# Varying a nanobody against Mesorhizobium CheY

The target is the chemotaxis protein CheY from Mesorhizobium, or possibly one domain of it: MEGPKLRDYSILIAEDDYTFALELRDAFVTEGAKVIHPPDTIEDTLDVIMSSSSIDGAVLSVNLQGEATFAAAEHLVRRQIPFVFLESLNSSDIPDSFKGIDRFKKSIDIAHLIEVMESLVSA

The starting binder is a nanobody: QLQLVESGGGLVQAGGSMRLSCAASGTDTNNLMGWHRQAPGKQRELVAKIYVGITKYDDSVKGRFTISRDNTKNTVYLQMNSLKVEDTAVYYCAATSLDGFIEIYWGQGTQVTVSS

This is the structural model for those sequences.
Amino acid sequence: MEGPKLRDYSILIAEDDYTFALELRDAFVTEGAKVIHPPDTIEDTLDVIMSSSSIDGAVLSVNLQGEATFAAAEHLVRRQIPFVFLESLNSSDIPDSFKGIDRFKKSIDIAHLIEVMESLVSA
Amino acid sequence: QLQLVESGGGLVQAGGSMRLSCAASGTDTNNLMGWHRQAPGKQRELVAKIYVGITKYDDSVKGRFTISRDNTKNTVYLQMNSLKVEDTAVYYCAATSLDGFIEIYWGQGTQVTVSS
């Protein structure tokens, strides 16, 4: 018997590739998540992180429209929100302060990404 | 090959304090680590977990227990204060591999006994 892996967790997804962002959202929603999908800029992502009362976990592309998302990552850590990075070959180098944050290529199997998120957010 | 070695358990009076340690060796860090406990006749349950300074606690231990990690020694600690008899259990260190398949590695466990 299988149940939703992310039932009732609120997951922020910050990704600027429209097609991939929809694939992520659809897969996460199928697993019961409440998906928070901000506009595709670092500024709007920061606004969502700072204004939302409930974010249980996040999937954060290293870059949004060419800008690194490390300010958003700093806010996620300060709010105690677990997250992972998605990166491509041309992504910015991740600073040493985030060395222990898991990072995955965007070619990752989305089912595996959901299992990773479940491991991070569940109690 | 990941190996987890717990230490620090033993007998302590209610109201006392104890610090558990878990040293990880063999591979580079599993970034998600934690402590679980199993009381006699009960299922193993999460006590605390840590992911790059991000911590989560079972409600029964919030404010009394603190999980921390020393990245230079690849060691995770559980500081247990204001201990209660109901904290008596075998405490297990856990490390979760997030690469490839999700796998949980367990230590052998260390007994914590809280006497009134």

The site on CheY combines a stretch from Val77 to Phe83, a loop around Gly100, Ile101 and Asp102, and a helix carrying His112 through Val121. The nanobody's CDR2 loop reaches all three, CDR1 bridges the loop and helix, and CDR3 lies mainly along the helix. Residues are numbered sequentially along each chain, without an antibody numbering scheme.

All structures and outcomes here are computed predictions, and none has been tested experimentally. Each trial mutates the reference, meaning the best nanobody so far, beginning with the starting binder.

## CDR2 and its neighbours

Q: Leu32 rests on target Ser119 and Leu120, Val52 meets target Gly100 and Ile101, and the Gly53 backbone hydrogen-bonds to target Gln80. What does Leu32→Asp + Val52→Leu + Gly53→Tyr do?

A: The modelled interaction gets much weaker, and the nanobody cannot be placed reliably. Putting a charge against target Leu120 may be costly, though any of the three mutations could contribute.

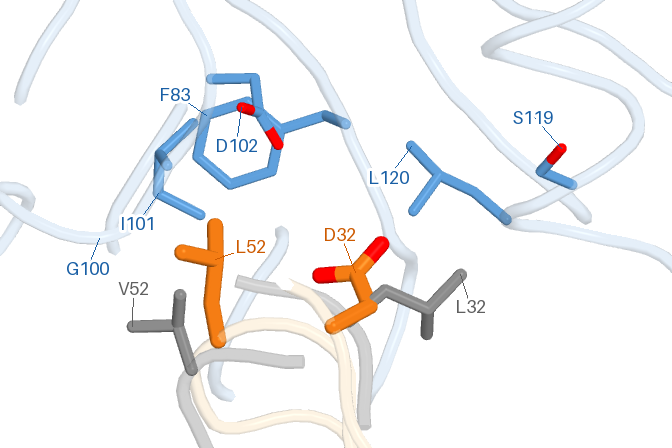
Leu32→Asp + Val52→Leu overlaid on the reference pose near target Ile101 and Leu120, with old side chains gray, new ones orange and target residues blue. Here and below, any dashes link polar atoms that lie close in one sampled model; the text goes by what most predictions agree on, which may be fewer bonds.

Q: Thr55 hydrogen-bonds to target Gln80 through both backbone and side chain, while Lys56 lies against target Pro82 and Val121. How does Thr55→Asn + Lys56→Trp fare?

A: It underperforms badly in silico, leaving no trustworthy complex. A rigid indole may not fit where the flexible lysine lies, or asparagine may disturb the bonds to target Gln80.

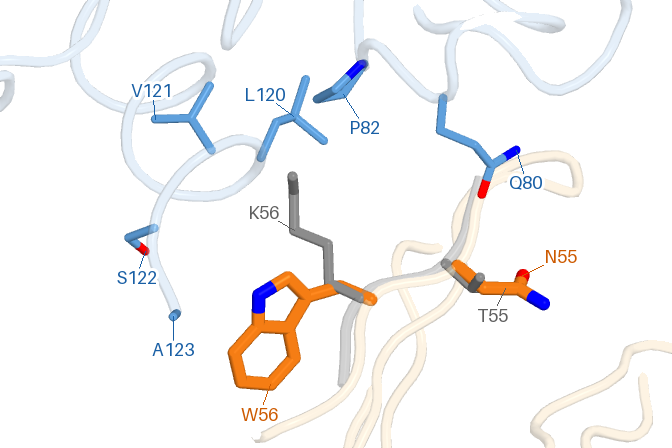
Thr55→Asn + Lys56→Trp on the reference pose, near target Gln80, Pro82 and Val121.

Q: Tyr51 touches target Pro82, Ile101, Asp102 and Leu120, and hydrogen-bonds to Asp102 and the Phe83 backbone. Binder Leu32 shares the Leu120 contact. What about Leu32→Phe + Tyr51→Phe?

A: By the model, this variant is far less likely to bind. Its placement is uncertain, so added bulk at 32 cannot be separated from the missing hydroxyl at 51.

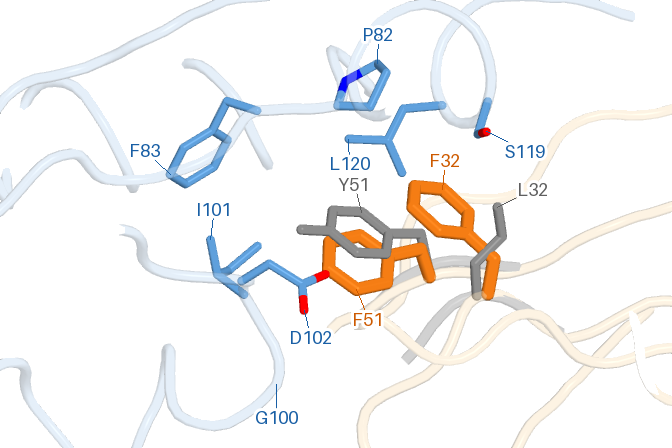
Leu32→Phe + Tyr51→Phe on the reference pose, near target Asp102 and Leu120.

Q: Leu98 contacts target Asp102 and Val116, and its backbone bonds to His112. What if it changes along with the residues at target Ile101 and Gln80, in Tyr51→His + Gly53→His + Leu98→Met?

A: The predicted effect is strongly negative, with no dependable binding mode. Histidine, smaller and more polar than tyrosine, may cover target Ile101 and Leu120 poorly, but its role is not isolated.

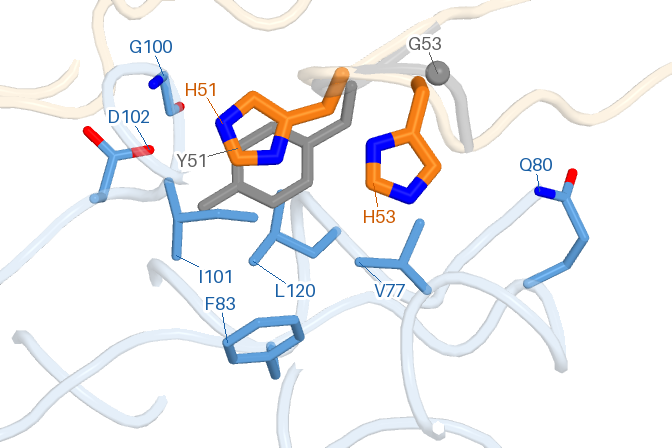
Tyr51→His + Gly53→His on the reference pose, near target Gln80, Ile101 and Leu120.

## Along the target's C-terminal helix

Q: Lys49 hydrogen-bonds to the backbone of target Ser119, Leu120 and Ser122, and Ile102 leans on target His112, Glu115 and Val116. What follows from Lys49→Phe + Ile102→Asn?

A: Predicted binding falls sharply, and no clear arrangement emerges. Lysine's ammonium group suits the exposed carbonyls at a helix end, which phenylalanine cannot satisfy. Asparagine also removes nonpolar surface, so either could be responsible.

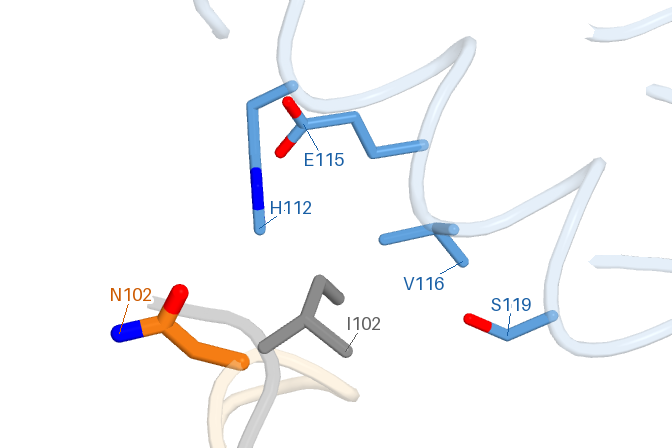
Ile102→Asn on the reference pose, near target His112, Glu115 and Val116.

Q: Lys49 caps that helix, and Tyr51 bonds to target Asp102. How does Lys49→Gly + Tyr51→Phe compare?

A: It underperforms the reference by a wide margin in silico, without a credible pose. Both mutations remove hydrogen-bonding groups. With two lysine replacements now in poor variants, the cap looks important, although neither comes alone.

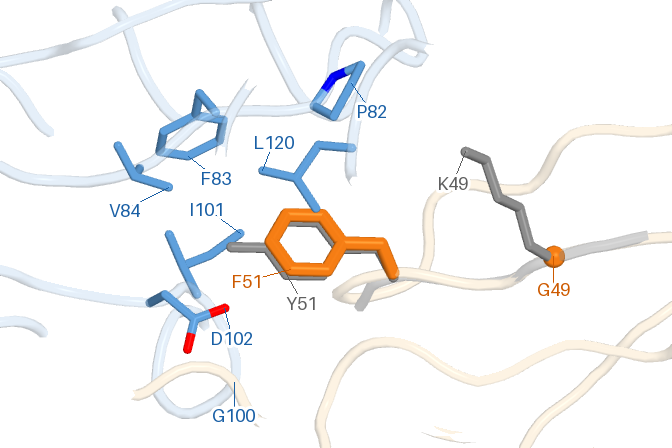
Lys49→Gly + Tyr51→Phe on the reference pose, near target Phe83, Asp102 and Leu120.

Q: Leu32 meets the target helix at Ser119 and Leu120, and binder Ile102 meets it around Val116. What does Leu32→Trp + Ile102→Asn bring?

A: The modelled interaction becomes far weaker, and its geometry is unresolved. Tryptophan may crowd the helix, while asparagine may be too polar for target Val116.

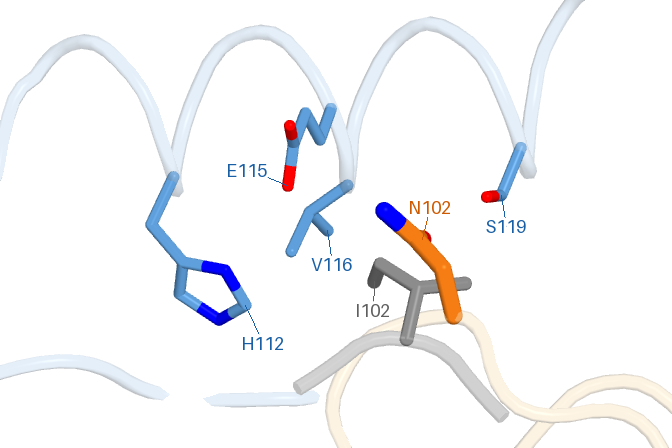
Ile102→Asn on the reference pose, beside target Val116 and Ser119.

Q: Tyr51 and Leu98 both touch target Asp102, and reach Leu120 and Val116 respectively. What happens with Tyr51→Trp + Leu98→Gly?

A: Binding becomes much less likely, by the model. There are no reliable contacts to inspect, but the larger ring could overfill its space, and glycine leaves nothing to cover target Val116.

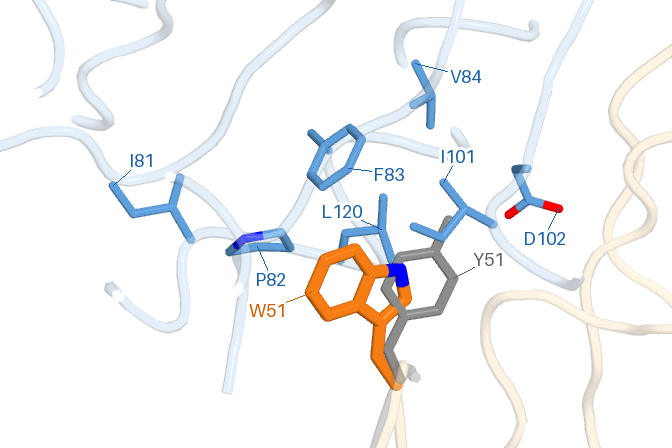
Tyr51→Trp among target Pro82, Phe83, Ile101, Asp102 and Leu120.

Q: Ile102 sits against target His112, Glu115 and Val116, whereas Ile104 has no consistent target contact. What is the effect of Ile102→Val + Ile104→Thr?

A: The variant outperforms the start in silico and becomes the reference. Val102 keeps target Glu115 and Val116 but leaves His112, and Thr104 makes no lasting contact. Binder Leu98 gains target Leu120, while binder Tyr51 loses target Pro82 and the Phe83 bond. These shifts do not readily explain the gain.

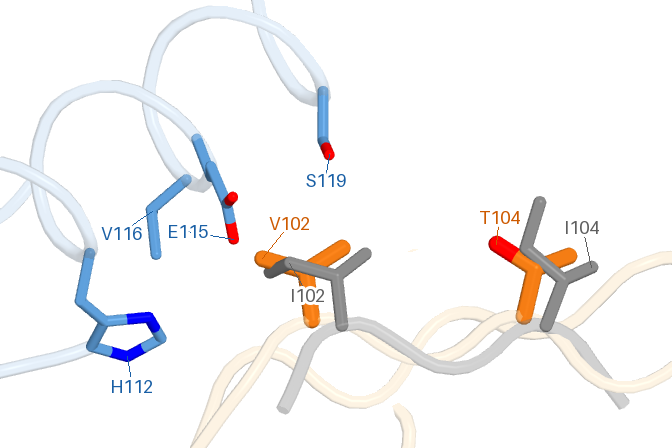
Ile102→Val + Ile104→Thr with target His112, Glu115 and Val116.

## The rim and centre of the site

Q: Thr55 bonds to target Gln80, and binder Gly100 only grazes target His112. Where does Thr55→Ser + Gly100→Tyr land?

A: The predicted effect is about neutral, so the reference stays. Ser55 keeps only the backbone bond, and Tyr100 still just brushes the target. Binder Asp99 gains a backbone bond to target His112 but approaches the similarly charged target Asp102, so gains and losses may cancel.

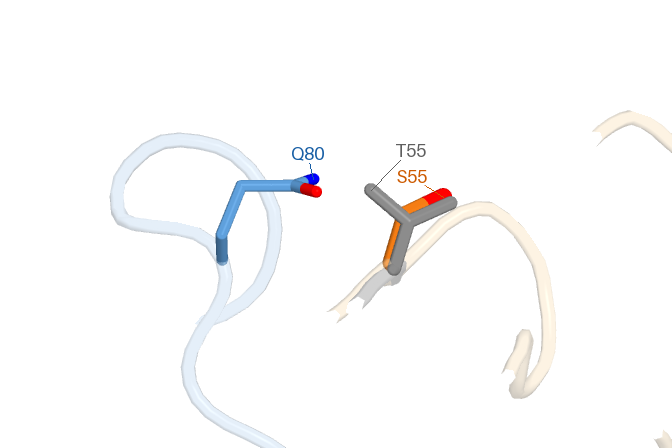
Thr55→Ser beside target Gln80.

Q: Tyr51 contacts target Ile101 and Leu120 and bonds to Asp102, while binder Leu98 covers target Asp102, Val116 and Leu120. What about Tyr51→Phe + Leu98→Phe?

A: The modelled interaction is essentially unchanged, and neither mutation is kept. Phe51 loses target Asp102 but retains Ile101 and Leu120, and binder Phe98 adds target Ser119. Either the hydroxyl is dispensable or the new ring compensates. This shifts suspicion in the earlier Tyr51→Phe trials toward Leu32→Phe and Lys49→Gly.

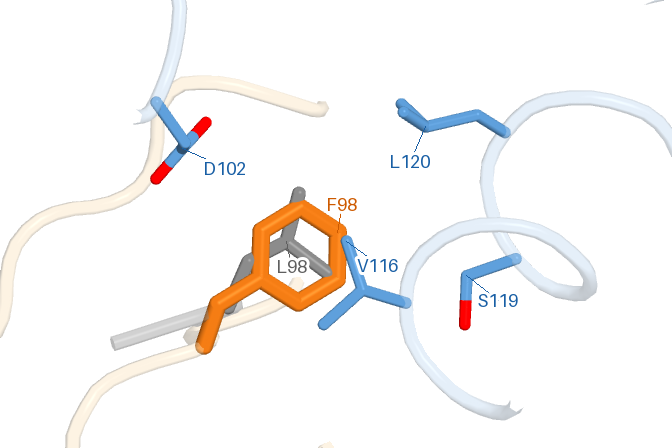
Leu98→Phe with target Asp102, Val116, Ser119 and Leu120.

Q: Leu32 covers target Ser119 and Leu120, and Thr96 hardly reaches that serine. How does Leu32→His + Thr96→Asn do?

A: It underperforms heavily in silico. Both new residues hydrogen-bond to target Ser119, and His32 still touches target Leu120. Tyr51 regains target Pro82 and Phe83 but loses its bond to the Asp102 side chain, while binder Leu98 leaves target Asp102 and Leu120. The new bonds probably fail to repay the lost packing and the cost of burying polar groups.

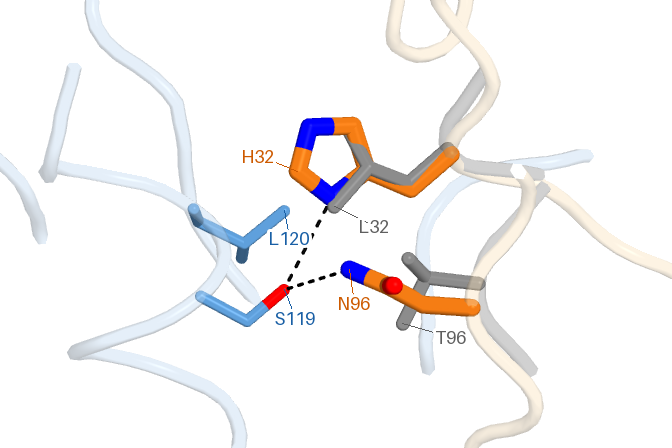
Leu32→His + Thr96→Asn beside target Ser119 and Leu120.

## The CDRs around the target's loops

Q: Asn31 hydrogen-bonds to target Gly100 and Asp102, Leu32 lies on the helix, and Ile54 rests along target Gln80, Ile81 and Pro82. What comes of Asn31→His + Leu32→Phe + Ile54→Pro?

A: The model finds binding far less likely and cannot settle on a pose. A ring at 32 again accompanies a large loss, but proline could also distort CDR2, and histidine could break the bonds at 31.

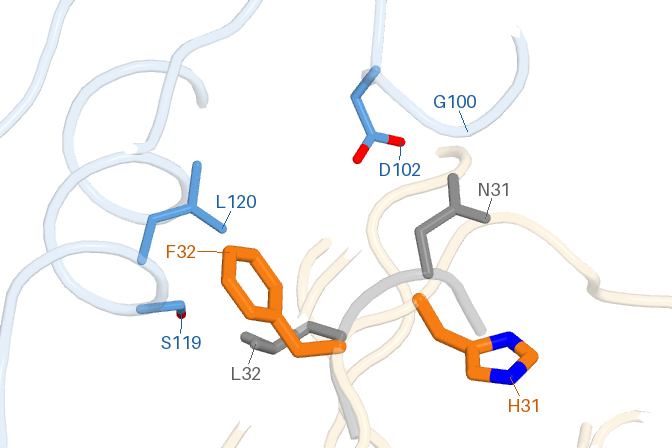
Asn31→His + Leu32→Phe on the reference pose, near target Gly100, Asp102 and Leu120.

Q: Tyr51 lies between target Ile101 and Leu120, Gly53 bonds to target Gln80, and binder Gly100 skims target His112. What does Tyr51→Arg + Gly53→Arg + Gly100→Ile do?

A: Its predicted effect is large and negative, and the complex is too uncertain to read. Burying arginine's charge at 51 is one plausible cause.

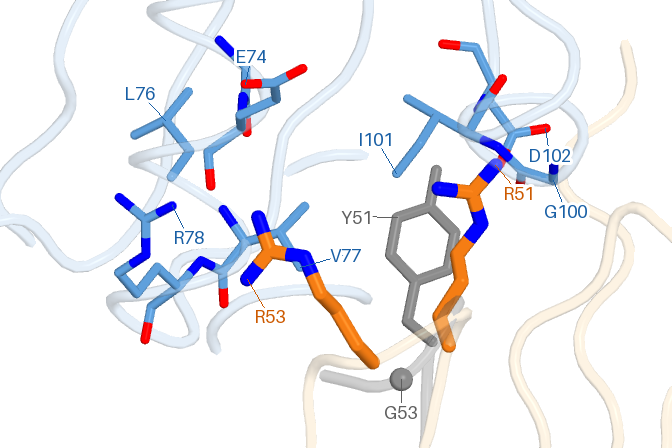
Tyr51→Arg + Gly53→Arg on the reference pose, near target Val77, Arg78 and Asp102.

Q: Asn30 has no regular partner on CheY, and Gly53 offers only its backbone to target Gln80. How does Asn30→Ala + Gly53→Glu fare?

A: The modelled interaction gets stronger, and both mutations join the reference. Glu53 keeps the backbone bond and lies against target Val77, while Tyr51 recovers its bond to the target Phe83 backbone. The added packing may help, though Ala30, still without a regular partner, could act indirectly.

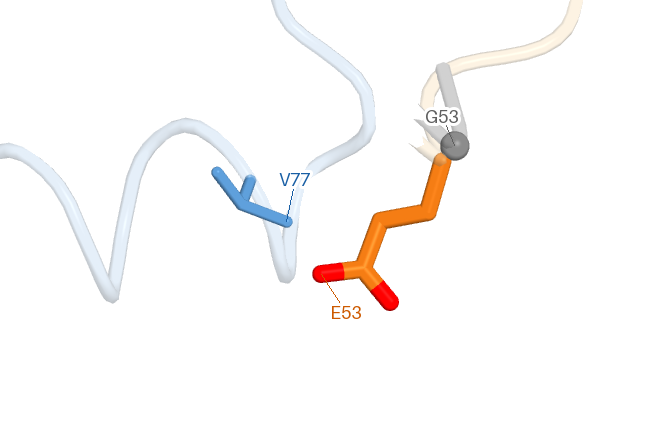
Gly53→Glu beside target Val77.

Q: Binder Gly100 is at the edge of target His112, and Val102 touches target Glu115 and Val116. What about Gly100→Ser + Val102→Ile?

A: The variant roughly ties in silico, so the reference stands. Ile102 regains target His112, which Ser100 scarcely reaches. Binder Asp99 again bonds to that histidine while nearing the negative target Asp102, perhaps offsetting any benefit.

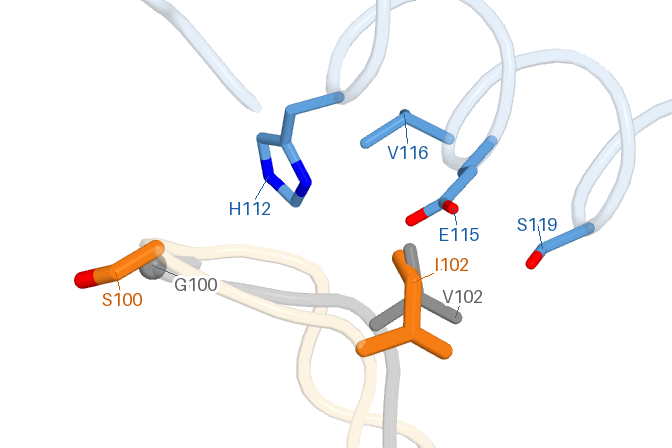
Gly100→Ser + Val102→Ile near target His112, Glu115 and Val116.

Q: Leu32 and Leu98 share target Leu120, while Val52 touches only target Gly100 and Ile101. What happens with Leu32→Met + Val52→Tyr + Leu98→Phe?

A: The predicted effect is positive, and all three are carried forward. Tyr52 extends to target Val77, Ser97 and Phe98, hydrogen-bonding to the Ser97 backbone. Binder Met32 and Phe98 keep their predecessors' partners. Ile54 gains target Phe83, and Asn31 loses target Gly100. Tyrosine's wider reach is a likely contributor, but no trial tests it alone.

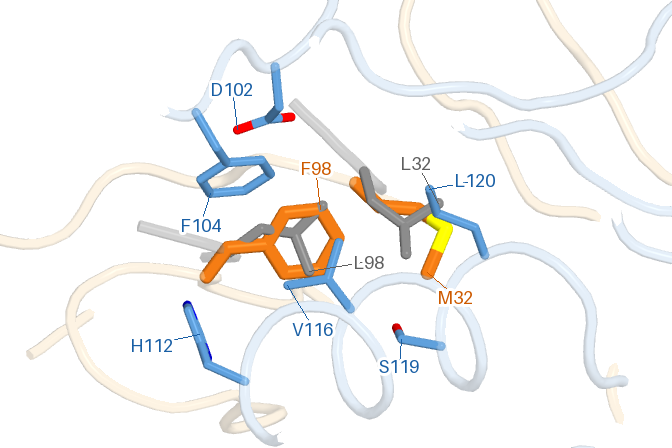
Leu32→Met + Leu98→Phe with target Asp102, Val116, Ser119 and Leu120.

## What this CheY surface wants

The best design overall carries Asn30→Ala + Leu32→Met + Val52→Tyr + Gly53→Glu + Leu98→Phe + Ile102→Val + Ile104→Thr. It far outperforms the start in silico, with a confidently predicted interface.

Its sequence is: QLQLVESGGGLVQAGGSMRLSCAASGTDTANMMGWHRQAPGKQRELVAKIYYEITKYDDSVKGRFTISRDNTKNTVYLQMNSLKVEDTAVYYCAATSFDGFVETYWGQGTQVTVSS

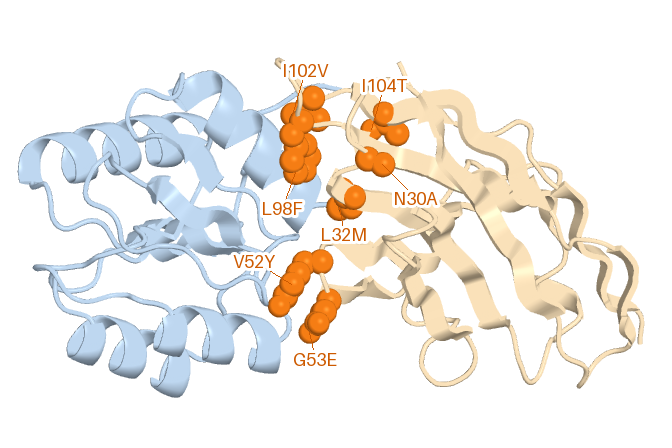
The final complex, with CheY pale blue, the nanobody pale orange and side chains that differ from the start as orange spheres.

Along the target helix, the predictions favor nonpolar cover for Val116 and Leu120. On the binder, that means leucine or methionine at 32, leucine or phenylalanine at 98, and valine or isoleucine at 102, with Lys49 capping the helix end.

Across the target loops, they favor a six-membered aromatic ring at 51 against target Ile101 and Leu120, with tyrosine adding hydrogen bonds. The best design also spreads Tyr52 toward target Ser97, rests Ile54 on target Pro82, and keeps Asn31 bonded to target Asp102. Its backbone at 53 and 55 holds target Gln80, while binder position 100 appears to contribute little.

The predictions disfavor variants with rings or charge at 32, histidine, arginine or tryptophan at 51, asparagine at 102, or a replacement for Lys49. These mutations always come with others, so each warning is an inference. Overall, well-fitted nonpolar packing seems to matter more here than extra hydrogen bonds gained at its expense.